Side-chain edits in a minibinder directed at a cytochrome c domain

The target was a cytochrome c domain-containing protein from Pseudoxanthomonas winnipegensis.

Target sequence: MVSDRAGVRASAMAPPPSGGGVGAQTPSSSSRSARHRMPGVLAFLLLASPAVGASGQAADTVPFTAQQSAQGARVYAQHCAACHGQQLEGFSGPVLAGPAFYGRDMGVPLHATFQYMARDMPVGRPGSLRREDYAALMALILEKNGYPAGDVTLDYDTALHADAPLYFHRP

Starting binder sequence: QSFEDLGLSQEEIAEFANSEVSEEGWDIVAETLGLSEEEVEEYKKKFKTYIELFRDLREYYSMEKLFEAHLKLLQLALEAKKQ

Backbone model:
């Protein structure tokens, strides 16, 4: 089947993973000649102090409002749903939300998806929407993937640089 | 070239996804994606609707190729509706 060549590059509208991390490091002999013993200083107390904070909440927080997501739903219905499904479930275009979307371990940075969407979507008219509409679309995608809405609007420039991973939050 | 330029309603576009693949639709998919006659026959055994078919195809074909096929299929549906 010829389909083996196409791959699934377009899944979730993320750039391909920079998986060029093939072991192109030092190819040859990893000689273990440098196995020098560490001088037995056991000052491990200060080095093993990971910040014992409950930090999970801040890492996944992305500002957007429920009103912004509702605007995103209108834009999505008009420009995106034909390819991505009315429930973001995918059709000719990839899944954008839900159980078939990325899980936590495979989430890419939000900015990567946003930059790709803002530049290349909709496929027939790339980059044709207003900046506020792209931000609203991202707010919709976030809401449909289980991110909590709040009181702060997601603006275009914040989305361009947001490092939070984009993935489906299982209930 | 966008789906909005076709004059189909959102409901018509959504109903297209759930419709059965027509013989003309198989021809468009095969020509656009380069499927052999054998591949088409295997797909016909597994999938009846466009959404079933495309859920599989998108694992193997680029978004640009699938968009091309999808647009042509909607154009076919529009022309059939004028009949």
């Amino acid at each position: 089947m010829v389909s083996d060549r196409a791959g699934v590059r377009a899944s979730a509208m993320a750039p391909p993973p920079s998986g060029g991390g093939v072991g192109a490091q030092t190819p040859s002999s990893s000689s273990r000649s440098a196995r020098h013993r560490m001088p037995g200083v056991l000052a491990f107390l200060l080095l093993a102090s990971p910040a014992v904070g409950a930090s999970g909440q801040a890492a996944d927080t992305v500002p957007f409002t429920a009103q912004q997501s509702a605007q995103g739903a209108r834009v999505y219905a008009q420009h995106c749903a034909a390819c991505h499904g009315q429930q973001l479930e995918g059709f000719s275009g990839p899944v954008l939300a839900g159980p078939a979307f990325y899980g936590r371990d495979m989430g890419v940075p939000l900015h990567a998806t946003f930059q790709y969407m803002a530049r290349d979507m909709p496929v027939g008219r790339p980059g044709s929407l207003r900046r506020e509409d792209y931000a609203a679309l991202m707010a919709l995608i976030l809401e449909k993937n289980g991110y909590p809405a709040g009181d702060v609007t997601l603006d275009y420039d914040t989305a361009l640089h947001a490092d939070a991973p984009l993935y489906f939050h299982r209930p | 070239q966008s789906f909005e330029d076709l004059g189909l309603s959102q409901e018509e576009i959504a109903e297209f996804a759930n419709s059965e693949v027509s013989e003309e639709g198989w021809d468009i998919v095969a020509e656009t994606l380069g499927l052999s006659e054998e591949e088409v026959e295997e797909y016909k055994k597994k999938f009846k609707t466009y959404i079933e078919l495309f859920r599989d195809l998108r694992e193997y074909y680029s978004m640009e190729k699938l968009f091309e096929a999808h647009l042509k299929l909607l154009q076919l549906a529009l022309e059939a509706k004028k009949q």

All structures and outcomes described here were computed, and none was measured experimentally.

The first step changed the binder's isoleucine 51 to glycine and methionine 63 to phenylalanine, and was predicted to weaken binding. In helix 4, Gly51 gave up most of the isoleucine's contact with target Phe91, and neighbouring Tyr50 lost that ring too. In helix 5, Phe63 kept the target's Pro94, Met121 and Val123 while exchanging Tyr116 for Ser92 and Gly93. Neither edit could be blamed individually, and the starting design remained the current lead.

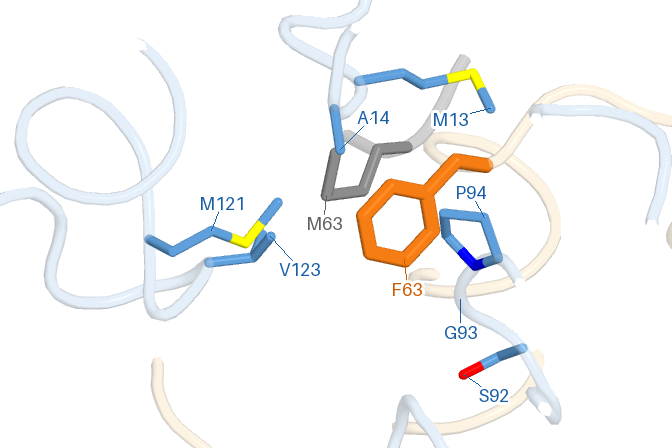
Methionine 63 to phenylalanine, with the old side chain gray, the new one orange and target residues, including Pro94, Met121 and Val123, blue. These views use one predicted model apiece and draw its polar contacts as dashes; the text counts only contacts that most of the models share.

Changing glutamine 1 to glutamate and arginine 55 to proline gave a large predicted loss. The original residues had only grazed target Gly124 and Glu89, respectively, yet the variant could not be placed reliably on the target. Proline lacks the backbone hydrogen-bond donor a helix needs and may have disturbed helix 4, although it was not tested alone.

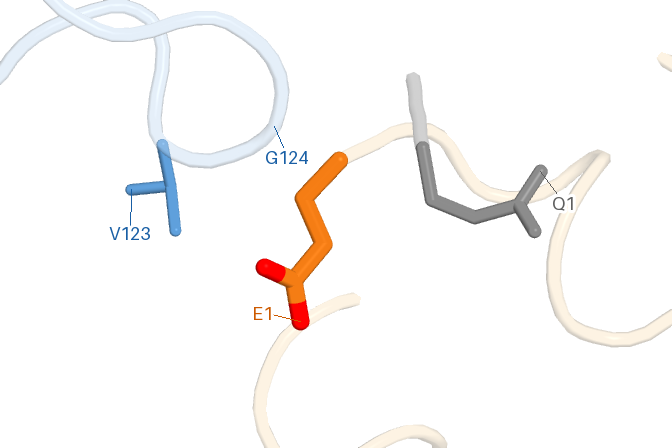
Glutamine 1 to glutamate, overlaid on the earlier pose beside target Val123 and Gly124.

Isoleucine 51 to leucine, together with glutamate 59 to histidine, left predicted binding essentially unchanged. Leucine, similar in size and equally nonpolar, still rested against target Phe91, while position 59 lost only a marginal contact with target Val8. The binder shifted and its Gln10 gained a hydrogen bond to target Gln86, but the edits were not retained.

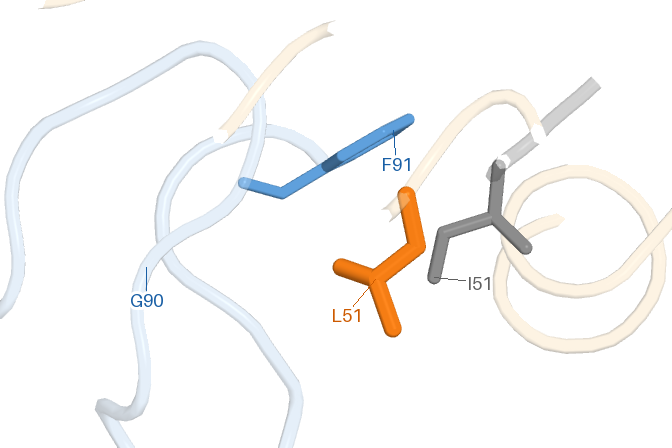
Isoleucine 51 to leucine beside target Gly90 and Phe91.

The fourth step, glutamine 10 to tyrosine with phenylalanine 54 to methionine, was predicted to weaken binding greatly. In helix 1, position 10 moved from target Ala77 to Ala81 and Gln86. Met54 still met target Phe91 and Ser92, but a flexible chain may have supported them less well than a flat ring. The pose shifted and binder Ser2 left target Arg125; either edit could have been responsible.

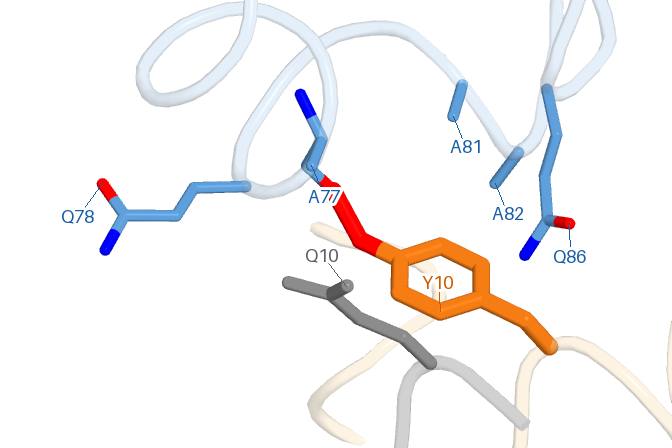
Glutamine 10 to tyrosine near target Ala77, Ala81 and Gln86.

A large predicted loss followed from arginine 58 to asparagine alone. From helix 4, the arginine had lain against target Gly90 and hydrogen-bonded to the backbone of Gly90 and Phe91. The shorter asparagine bonded to Phe91 and Gly93 instead and touched Pro94. As the binder moved, its Ser2, Glu4 and Phe67 lost contacts with target Arg125, His79 and Gly124, respectively. Arginine's reach apparently let it grip this loop while the rest of the interface stayed aligned.

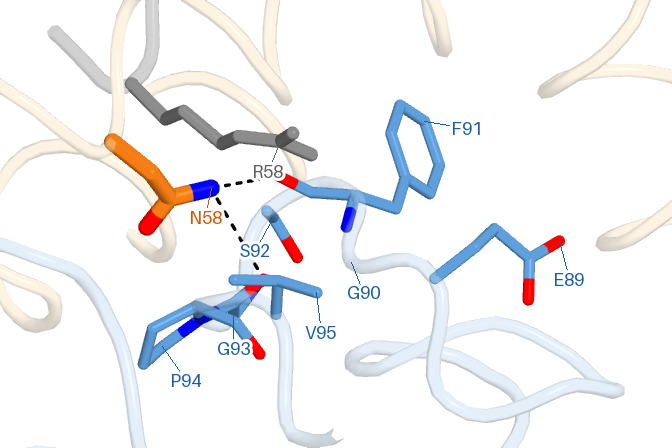
Arginine 58 to asparagine against the target loop from Glu89 to Val95.

Phenylalanine 16 to alanine and glutamate 59 to isoleucine were together predicted to weaken binding severely, and no dependable pose was obtained. Phe16, in helix 1, had packed against target Phe91, whereas Glu59 had only brushed Val8. Cutting a large ring back to a methyl group may have left a void at the interface or within the binder, but the two effects were not separated.

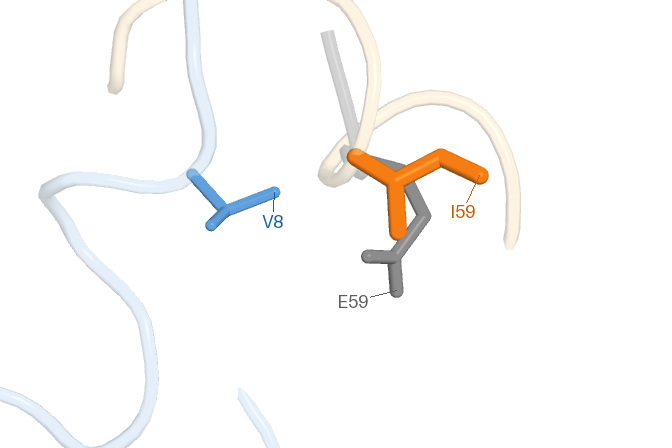
Glutamate 59 to isoleucine, overlaid on the earlier pose near target Val8.

Tyrosine 50 to tryptophan produced a predicted loss. Both rings contacted target Phe91 from helix 4, but the pose shifted with tryptophan, suggesting that the larger ring fitted only at some cost.

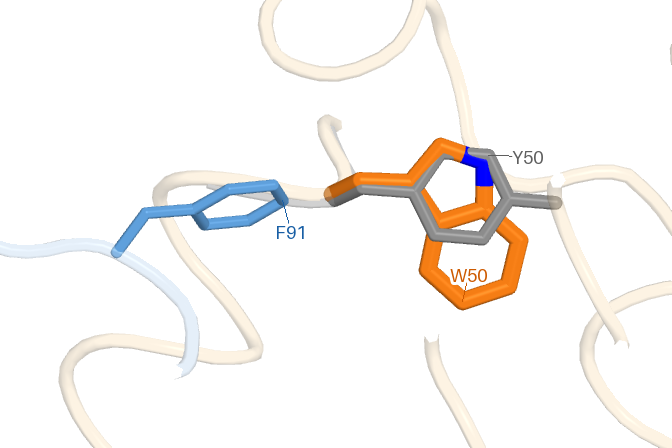
Tyrosine 50 to tryptophan beside target Phe91, with the old binder overlaid on the new pose.

The eighth step combined alanine 14 to leucine with methionine 63 to phenylalanine and was predicted to strengthen binding. Where alanine had scarcely reached target Gln86, Leu14 extended from helix 1 to cover both Ala81 and Gln86. Phe63 made the target contacts seen in the first step and now added Cys83 and His84, while binder Phe67 also reached Cys83. The larger nonpolar side chains plausibly filled the interface more completely, though their contributions were not isolated. This variant became the current lead.

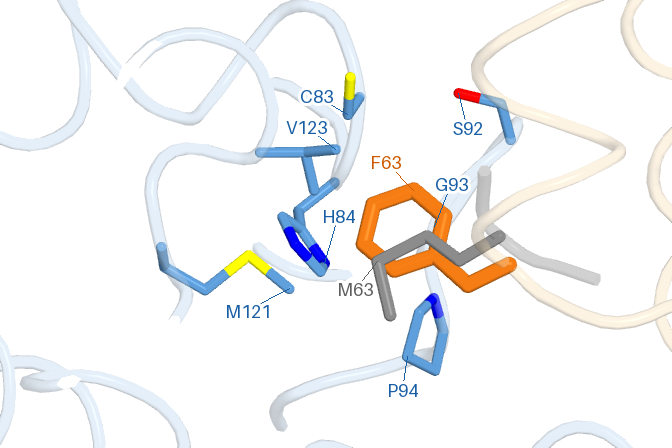
Methionine 63 to phenylalanine among target Cys83, His84, Pro94, Met121 and Val123.

Changing isoleucine 51 to tyrosine and arginine 58 to serine brought a large predicted loss, leaving no trustworthy pose. Serine was probably too short to reproduce arginine's hydrogen bonds to the target backbone, in keeping with the asparagine result. Tyrosine may also have crowded target Phe91.

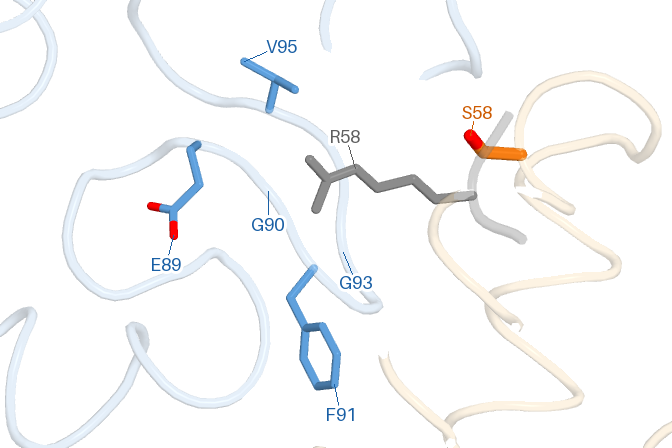
Arginine 58 to serine near target Glu89, Gly90 and Phe91.

Isoleucine 51 to glycine, this time alone, yielded a predicted gain and was carried into the current lead. The contacts did not explain this, since packing against target Phe91 dwindled to a slight touch. Notably, the design now held both edits from the unfavorable first step and differed from that variant only by Leu14, showing how much their effect depended on context.

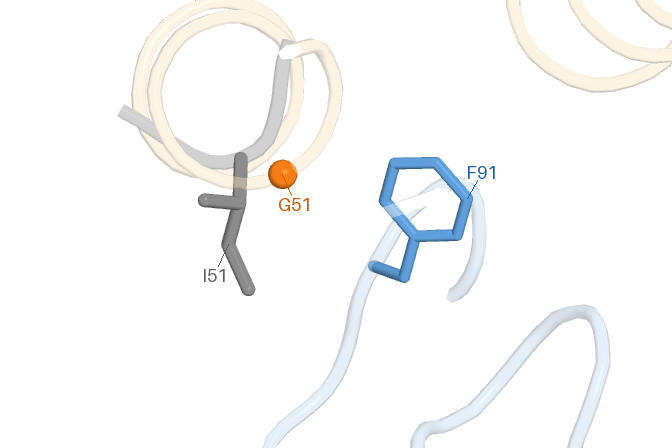
Isoleucine 51 to glycine beside target Phe91.

Serine 19 to alanine made no appreciable difference to predicted binding. Neither side chain at this loop position made a persistent contact with the target, and the current lead was kept.

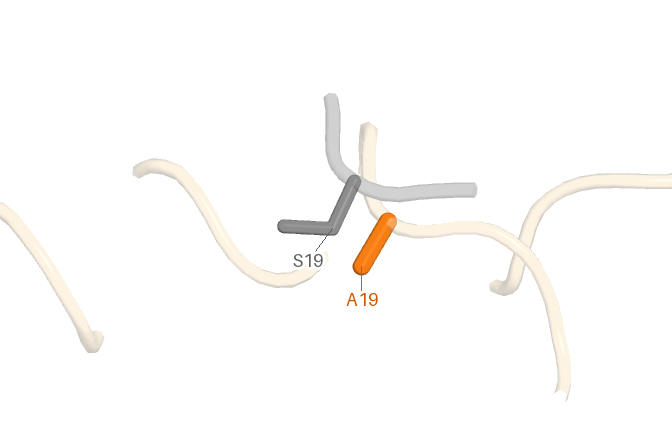
Serine 19 to alanine, with no target residue close enough to be drawn.

Leucine 66 to arginine was predicted to weaken binding substantially. Arginine preserved this helix 5 position's contact with target Ser92 and even added a hydrogen bond to its backbone. However, the pose shifted, and binder Phe63 lost target Cys83, His84 and Met121. The long, charged side chain seemed to have gained one polar interaction at the expense of broader packing.

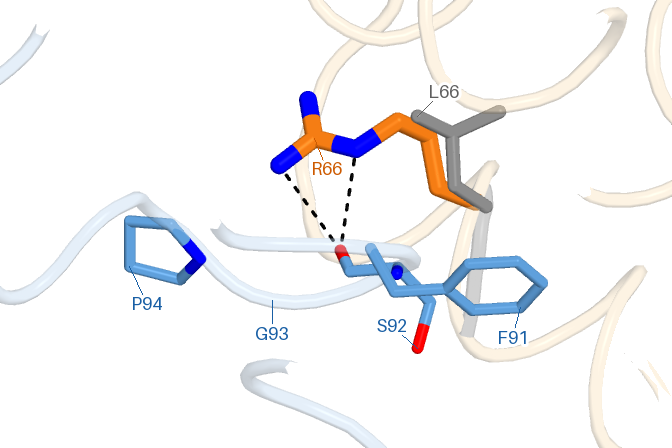
Leucine 66 to arginine near target Phe91 to Pro94, with the old binder overlaid on the new pose.

Glutamate 59 to isoleucine paired with serine 62 to arginine also gave a large predicted loss. Position 59 had no stable target contact before or after, and Arg62, in the loop preceding helix 5, only skimmed target Gly7 and Ser11. Binder Tyr61 and Lys65 picked up target Val8, but Tyr60 left Arg5 and Phe63 again lost Cys83 and His84. New contacts near the target's N-terminus apparently did not compensate.

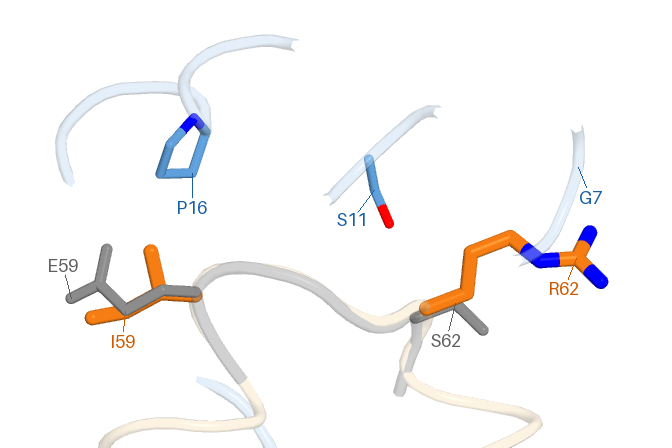
Serine 62 to arginine and glutamate 59 to isoleucine near target Gly7, Ser11 and Pro16, with the old binder overlaid on the new pose.

The fourteenth step, phenylalanine 63 to methionine with leucine 71 to glutamate, was predicted to weaken binding. Methionine retained target Pro94, Met121 and Val123 but surrendered Cys83, His84, Ser92 and Gly93, and binder Arg58 lost a hydrogen bond to the backbone of target Glu89. This was consistent with a preference for the broader ring. Position 71 stayed clear of the target, although placing a charge there could have unsettled helix 5.

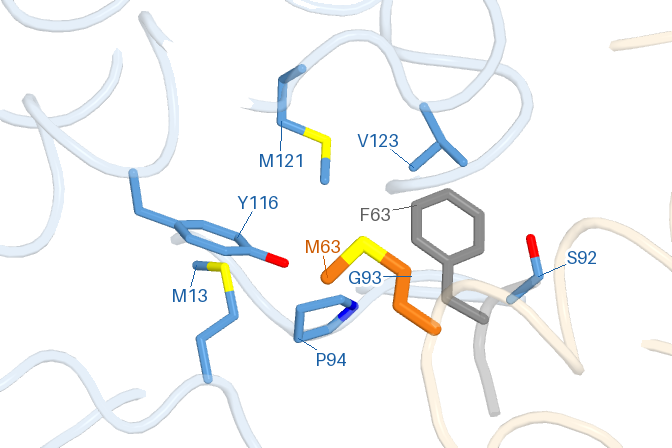
Phenylalanine 63 to methionine near target Pro94, Met121 and Val123.

Phenylalanine 16 to leucine and serine 19 to alanine resulted in a predicted gain, and both entered the current lead. Because Ala19 alone had been neutral, Leu16 was the likelier cause. The contacts offered no explanation: position 16 lost its packing against target Phe91, and position 19 still touched nothing consistently. Leucine may have preserved internal packing that the earlier alanine could not supply.

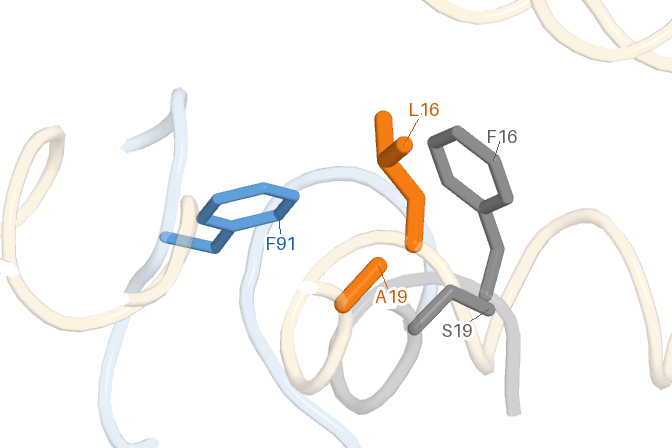
Phenylalanine 16 to leucine and serine 19 to alanine, shown with target Phe91.

Tyrosine 61 to aspartate was predicted to weaken binding sharply, and the variant had no reliable pose. The tyrosine had made no lasting target contact, so the effect was probably indirect. Replacing a ring with a small, charged group may have disturbed the loop that positions helices 4 and 5.

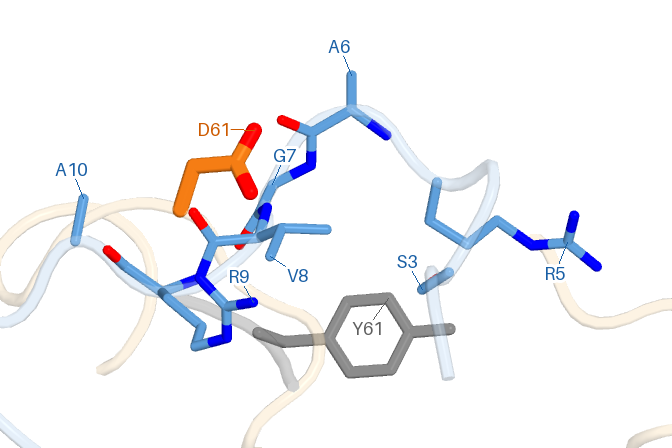
Tyrosine 61 to aspartate, overlaid on the earlier pose near target Ser3 and Arg5 to Ala10.

The best design was therefore that of the fifteenth step, carrying Leu14, Leu16, Ala19, Gly51 and Phe63. It had a confidently modelled interface and represented a large predicted gain over the start.

Final binder sequence: QSFEDLGLSQEEILELANAEVSEEGWDIVAETLGLSEEEVEEYKKKFKTYGELFRDLREYYSFEKLFEAHLKLLQLALEAKKQ

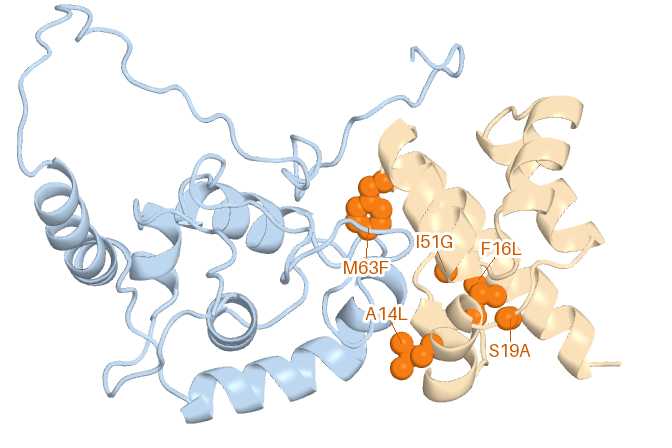
The final complex, with the target pale blue, the binder pale orange and side chains that differ from the start as orange spheres.

Overall, the predictions favored a binder that surrounded the target loop from Gly90 to Pro94. Binder Ala17, Tyr50, Phe54 and His70 enclosed target Phe91, His70 hydrogen-bonded to Ser92, and the long Arg58 bonded to the loop's backbone. The favored combination also had phenylalanine at 63, spanning target Cys83, His84, Pro94, Met121 and Val123, with nonpolar Leu66 and Phe67 nearby, and leucine at 14 against target Ala81, Ala82 and Gln86. Binder Glu4 and Asp5 formed salt bridges with target Arg125, although neither was varied.

More bulk around target Phe91 was not favored: tryptophan at binder position 50 was a predicted loss, whereas glycine at 51 and probably leucine at 16 helped once Leu14 and Phe63 were present. The predictions also argued against a short side chain at 58, arginine at 66, aspartate at 61 and, less certainly, proline within helix 4.